# Mutating a minibinder against ribonuclease P protein component 2

The target is ribonuclease P protein component 2, with this sequence: MAEPKILPPSMRPPKRYIVYEVISDTPVIYGELVNAIWTTTMEFLGELGGAEANIWFVHNTYDAKRQAGIIKCRHDSVEKVRAMLALISVVSESKCMVHILGVTGTIKSAKSKYFSSQEKSE

The starting design is an 87-residue minibinder: GRPDWLEAIDLLLRRAAGNRRVEVYLSPNDPAFRRAFIERAGAKTFDEARAAVIAAARRRGFTRFRVPEPDPENPDGDYDNVLVFER

Predicted starting complex, target first:
């Protein structure tokens, strides 16, 4: 079997979807959560580490009542992103924890497993 | 304070009091994250920090714990550093 000479664009590393919820003593505003996650990313991963992890917030999936959302990142950065999220203990002035619900390979799987309808969320 | 992370874990455990189980991620093996976990737990070693989480869970009625089974959708996950607490 011949070794590839140059990797084509279609062989780019796959992405992963980290599904999280924020458990807090008082409600957390989404914009403040996003800022706290970026601040923590800079503190623990640095600018280069954050760029390498290729972190994206899937804003349109955020459920403000549950305080649950999805973060997209490179497949080989999942554990570093999980670890960074686990270090968050305050957002604005709310004591909190970012609890990871699961990691999936597709956004569809993340939505179906963790973002079911109201009658299915129990 | 220094053990704010343990207070956050206690929030999770209080919210999960009616649940049969709850998962708590400790830290990856990476030395920098391991040190941060230990410091935030107010501990001197990983084993001491881990024991502090276990004690917090026990106080909330989760007297059993185990390591989770690997998730096929995350086969390279750090499952040895997750505790599944059960009643």
């Amino acid at each position: 079997m011949a070794e590839p000479k140059i990797l084509p664009p279609s062989m780019r590393p796959p992405k992963r979807y980290i599904v999280y919820e924020v458990i807090s003593d008082t409600p957390v505003i989404y914009g403040e959560l996003v800022n706290a996650i970026w601040t923590t990313t800079m503190e623990f991963l640095g600018e280069l580490g954050g760029a390498e992890a290729n972190i994206w917030f899937v804003h349109n999936t955020y459920d403000a009542k549950r305080q649950a959302g999805i973060i997209k990142c490179r497949h080989d950065s999942v554990e570093k992103v999980r670890a960074m999220l686990a270090l968050i203990s305050v957002v604005s002035e709310s004591k909190c924890m970012v609890h990871i619900l699961g990691v999936t390979g597709t956004i569809k799987s993340a939505k179906s497993k963790y973002f079911s309808s109201q009658e299915k969320s129990e | 304070g220094r053990p704010d992370w343990l207070e956050a874990i206690d929030l999770l455990l209080r919210r999960a009091a009616g649940n049969r189980r709850v998962e708590v991620y400790l830290s990856p093996n990476d030395p920098a994250f391991r040190r941060a976990f230990i410091e935030r737990a107010g501990a001197k070693t990983f084993d001491e920090a881990r024991a502090a989480v276990i004690a917090a869970a026990r106080r909330r009625g989760f007297t059993r714990f185990r390591v989770p089974e690997p998730d096929p959708e995350n086969p390279d996950g750090d499952y040895d550093n997750v505790l599944v607490f059960e009643r």

The site spans helices and strands of the target. The helices present hydrophobic F44, L45, A83, M84 and L87 alongside charged E79, K80 and R82, while the strands contribute R16, I23, M97 and H99.

Nothing here has been measured, and all structures and effects on binding are a model's predictions. Each mutant is made from and compared with the template, the best design so far. The first template is the starting design, which the model cannot place on the target with confidence.

## F33Y

Binder F33, in the second helix, gains a hydroxyl; it has no reliable contacts to begin with. The mutant ranks worse. Its placement is also uncertain, so contacts cannot explain why.

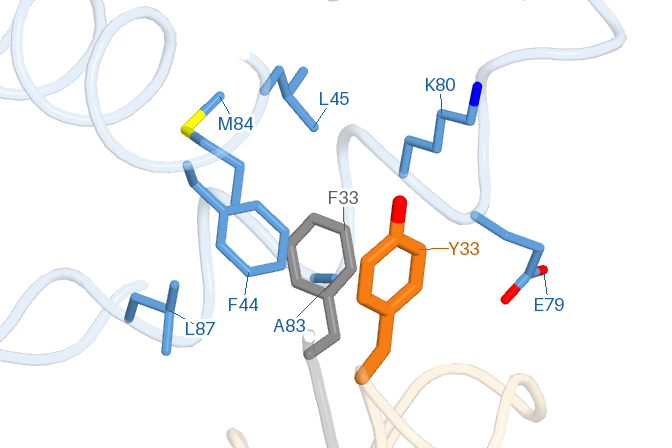
F33Y, with the old side chain in gray, the new one in orange and target residues including F44, K80 and M84 in blue. Only one of the repeated predictions is pictured each time, with dashes for its possible hydrogen bonds; the text goes by what most predictions agree on, which may be fewer bonds.

## D78N

Binder loop residue D78, with no partner yet assigned, becomes a neutral amide. The mutation is predicted to be harmless but no help. The binding mode stays unresolved, and aspartate is kept.

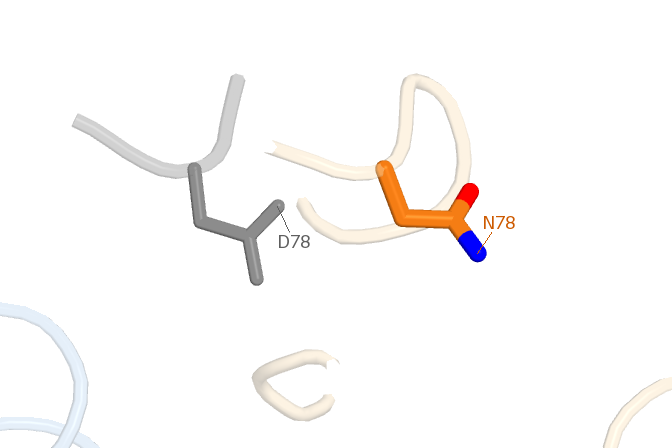
D78N, with the old binder overlaid on the new pose and no target residue near enough to draw.

## L12E

In the binder's first helix, L12, whose contacts are likewise unknown, becomes glutamate. This mutant underperforms in silico. A charge may be unwelcome here, but there is no dependable pose to support that idea.

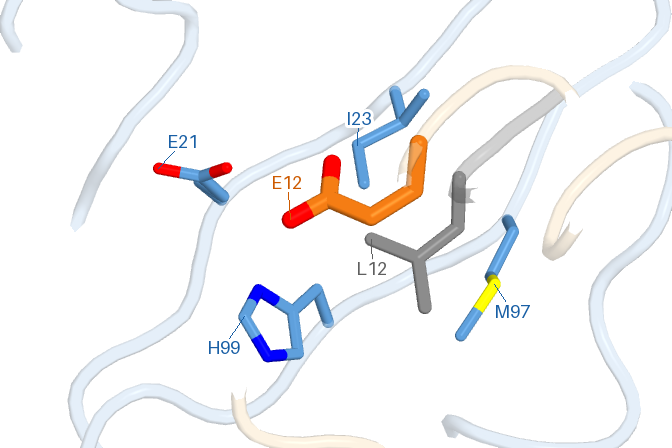
L12E, shown with target E21, I23, M97 and H99.

## P28S

Serine replaces P28 in a loop of the still unplaced binder. The mutant ranks far better and becomes the template. The model now settles on a pose, with S28 against target E79. That contact alone seems too modest for the gain; removing proline's ring may let the loop take a shape that fits the target.

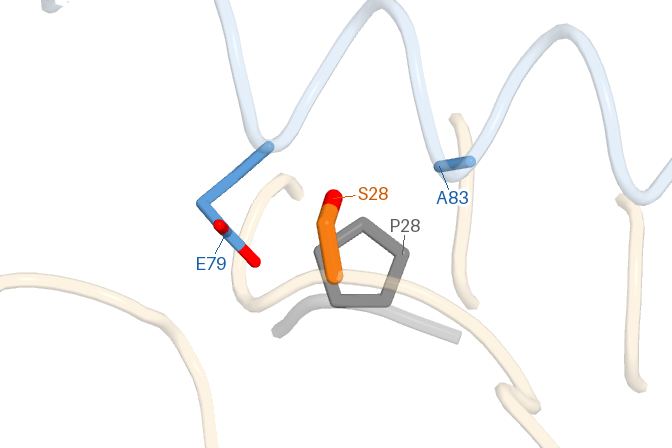
P28S, shown with target E79 and A83.

## R14K

Binder R14, in the first helix, has no consistent partner in this template. With lysine in its place, the design ranks about the same. Lysine finds no lasting contact either, which probably explains the tie, and R14 stays.

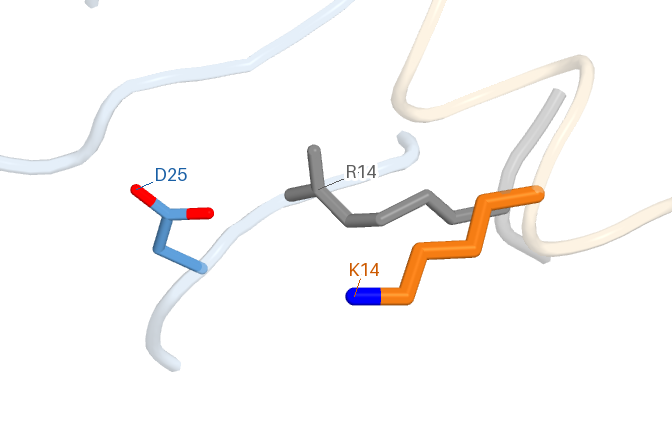
R14K, shown with target D25.

## D78S

Binder D78 now lies against target E79 and forms a backbone hydrogen bond to it, despite their like charges. Changing it to serine is predicted to be very harmful.

S78 leaves the interface, and binder D30 and E73 lose contacts too, though new ones appear at binder E7, L11 and Y25. Aspartate's shape may support the loop in a way that outweighs the repulsion. The tie with similarly shaped asparagine fits this, but came from a design with no reliable pose.

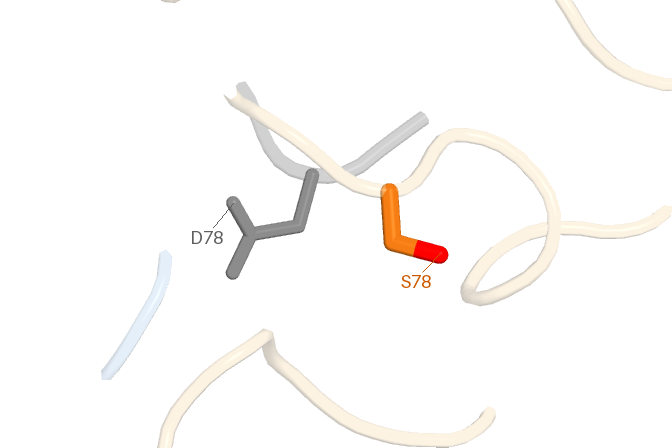
D78S, with the old binder superposed on the new pose and no target residue within drawing range.

## L11Y

L11, on the binder's first helix, touches target K95 and C96. With tyrosine there, the design is expected to be a much weaker binder. Y11 instead meets target I23 and S24 and hydrogen bonds to the S24 backbone. The ring is probably too bulky to sit where leucine does.

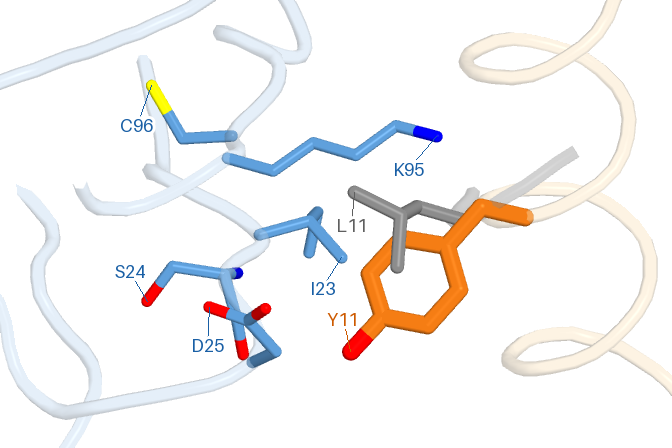
L11Y among target I23, S24, D25, K95 and C96.

## L12R

Binder L12, now resting on target M97 and H99, becomes arginine. The mutant ranks far worse.

R12 keeps both partners, reaches target I23 and hydrogen bonds to H99. However, binder E23 loses its backbone hydrogen bond to H99, and binder L11 shifts from target K95 and C96 to D25. Since either charge is unfavorable, position 12 appears to prefer a nonpolar side chain.

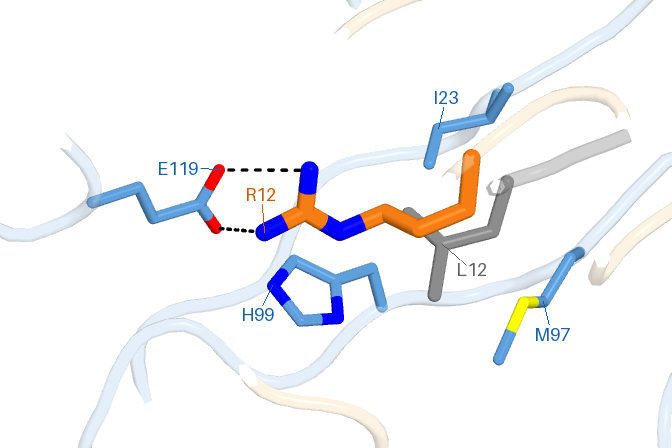
L12R, shown with target I23, M97, H99 and E119.

## D30S

Serine replaces binder loop residue D30, which forms a salt bridge with target K80. The mutant is predicted to bind much more weakly. The model can no longer position it reliably, suggesting that the charge pair helps to orient the binder.

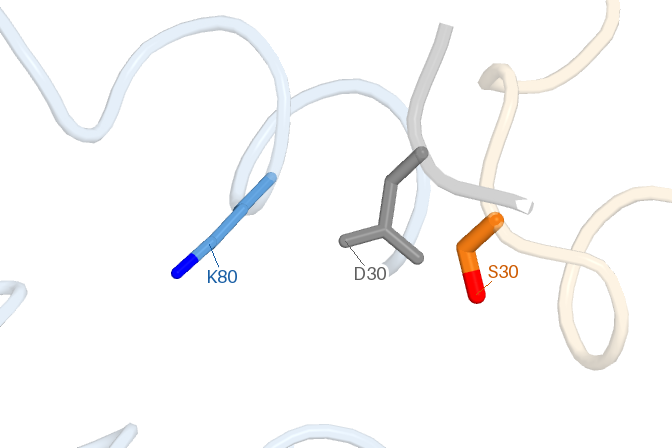
D30S, shown with target K80.

## Y25F

Y25, on the binder's first strand, lies against target R82. Removing its hydroxyl leaves the ranking essentially unchanged. F25 keeps R82 and adds target I100, while binder W5 reaches target L87. The ring seems to matter more than the hydroxyl, and the template retains tyrosine.

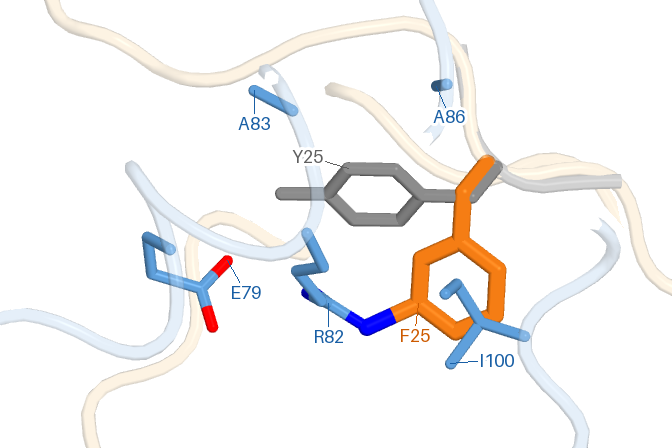
Y25F, with target residues including R82 and I100.

## A8M

Binder A8, a small first-helix residue touching target M97, becomes methionine. The mutation is predicted to be neutral and is not carried forward. M8 extends to target S24, K95 and C96, and binder D4 pairs with K95, but binder L11 loses K95 and C96. The gains and losses may simply cancel.

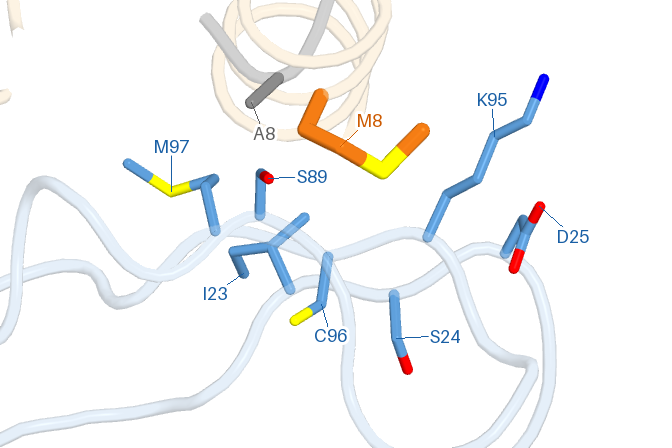
A8M, with target residues including S24, K95, C96 and M97.

## E73Y

Binder loop residue E73 forms a salt bridge with target K113, hydrogen bonds to S109 and the G105 backbone, and touches T104; its own backbone bonds to target R16. Substituting tyrosine is predicted to be harmful.

Y73 keeps the R16 bond and lies along target V103, T104 and G105, but the other polar links vanish. Binder S28 and D30 also lose their partners. Aromatic packing is apparently a poor substitute for the carboxylate.

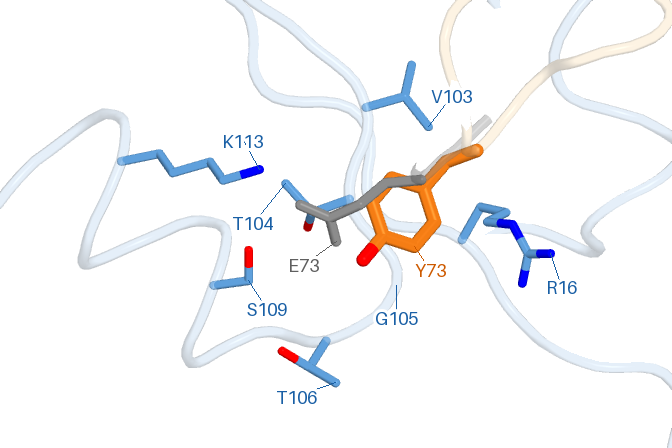
E73Y, with target residues including R16, T104, S109 and K113.

## E73Q

Glutamine preserves the size of binder E73 while removing the charge that pairs with target K113. The mutant underperforms the template in silico. Q73 has no persistent contact, and binder S28 and N74 lose their links to target E79. Together with E73Y, this suggests that the negative charge holds the loop in place.

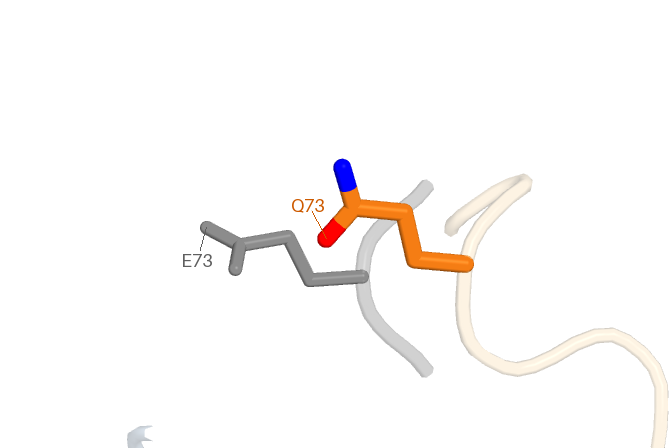
E73Q, with the old binder overlaid on the new pose and no target residue close enough to show.

## F33L

Leucine replaces binder F33, which now sits among target F44, L45, K80, A83, M84 and L87. The mutant outperforms the template in silico, so F33L joins P28S.

L33 keeps all those partners but L87. Elsewhere, binder E7 meets target K95, and binder Y25 hydrogen bonds to target R82. A smaller hydrophobic side chain may let the binder seat better, which would also fit the poorer result with tyrosine.

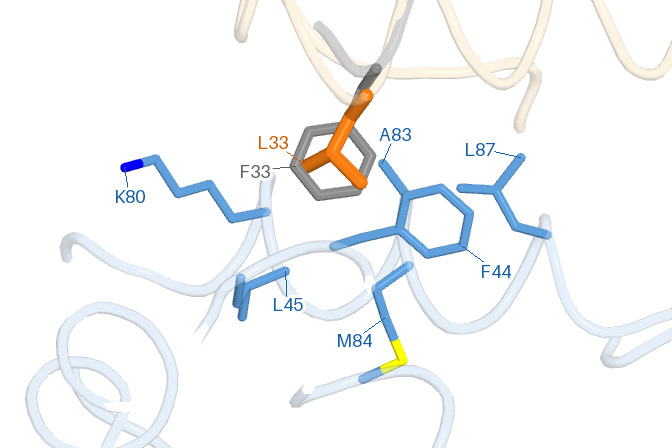
F33L among target F44, L45, K80, A83, M84 and L87.

## I9F

I9, on the binder's first helix, contacts target M97. Changing it to phenylalanine is predicted to be helpful, and this mutant becomes the template. F9 still touches M97, and binder W5 now does too. Aromatic rings often pack well against methionine, so a snugger enclosure of M97 is a plausible cause.

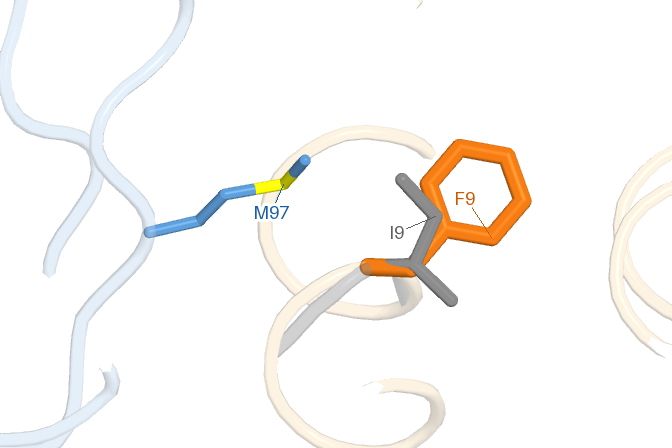
I9F, shown with target M97.

## L33W

Binder L33, which in this template touches target F44, K80, A83 and M84, becomes tryptophan. The design ranks far worse, and leucine stays. W33 also reaches target L45 and L87, but binder D30 loses contact with target K80. The large ring may push the neighboring loop away, in keeping with a preference for less bulk at this position.

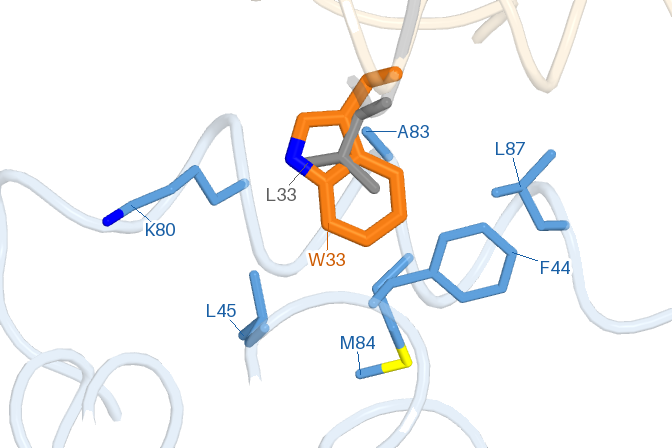
L33W among target F44, L45, K80, A83, M84 and L87.

## P28S/F33L/I9F

The best design of the series carries P28S/F33L/I9F and ranks far better than the start.

Its sequence is: GRPDWLEAFDLLLRRAAGNRRVEVYLSSNDPALRRAFIERAGAKTFDEARAAVIAAARRRGFTRFRVPEPDPENPDGDYDNVLVFER

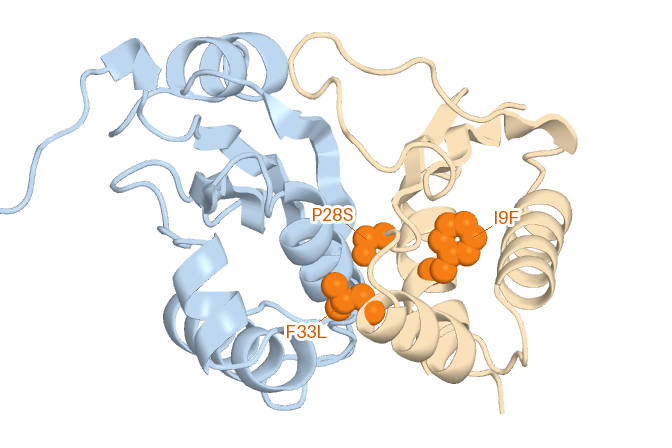
The whole final complex, with the target in pale blue, the binder in pale orange and the side chains of F9, S28 and L33 as orange spheres.

## What this target wants from a binder

The predictions favor hydrophobic packing on both the strands and the helices of the target. On the strands, binder W5, A8, F9 and L12 gather around target M97, with phenylalanine preferred to isoleucine at 9, while binder L11 covers target K95 and C96. On the helices, the patch around target F44, A83 and M84 is best served by a compact leucine at binder position 33.

In the binder's loops, the predictions favor serine over proline at 28, the largest predicted gain, along with acidic side chains: D30 near target K80, and E73 facing target S109 and K113. D78 is also worth keeping, despite the like charge on target E79.

They disfavor a charge at binder position 12, tyrosine at 11, tyrosine or tryptophan at 33, serine at 30 or 78, and loss of the carboxylate at 73. Added contacts are not enough to raise predicted affinity: L12R and L33W both touch more of the target, yet their neighbors lose contacts and both rank far worse.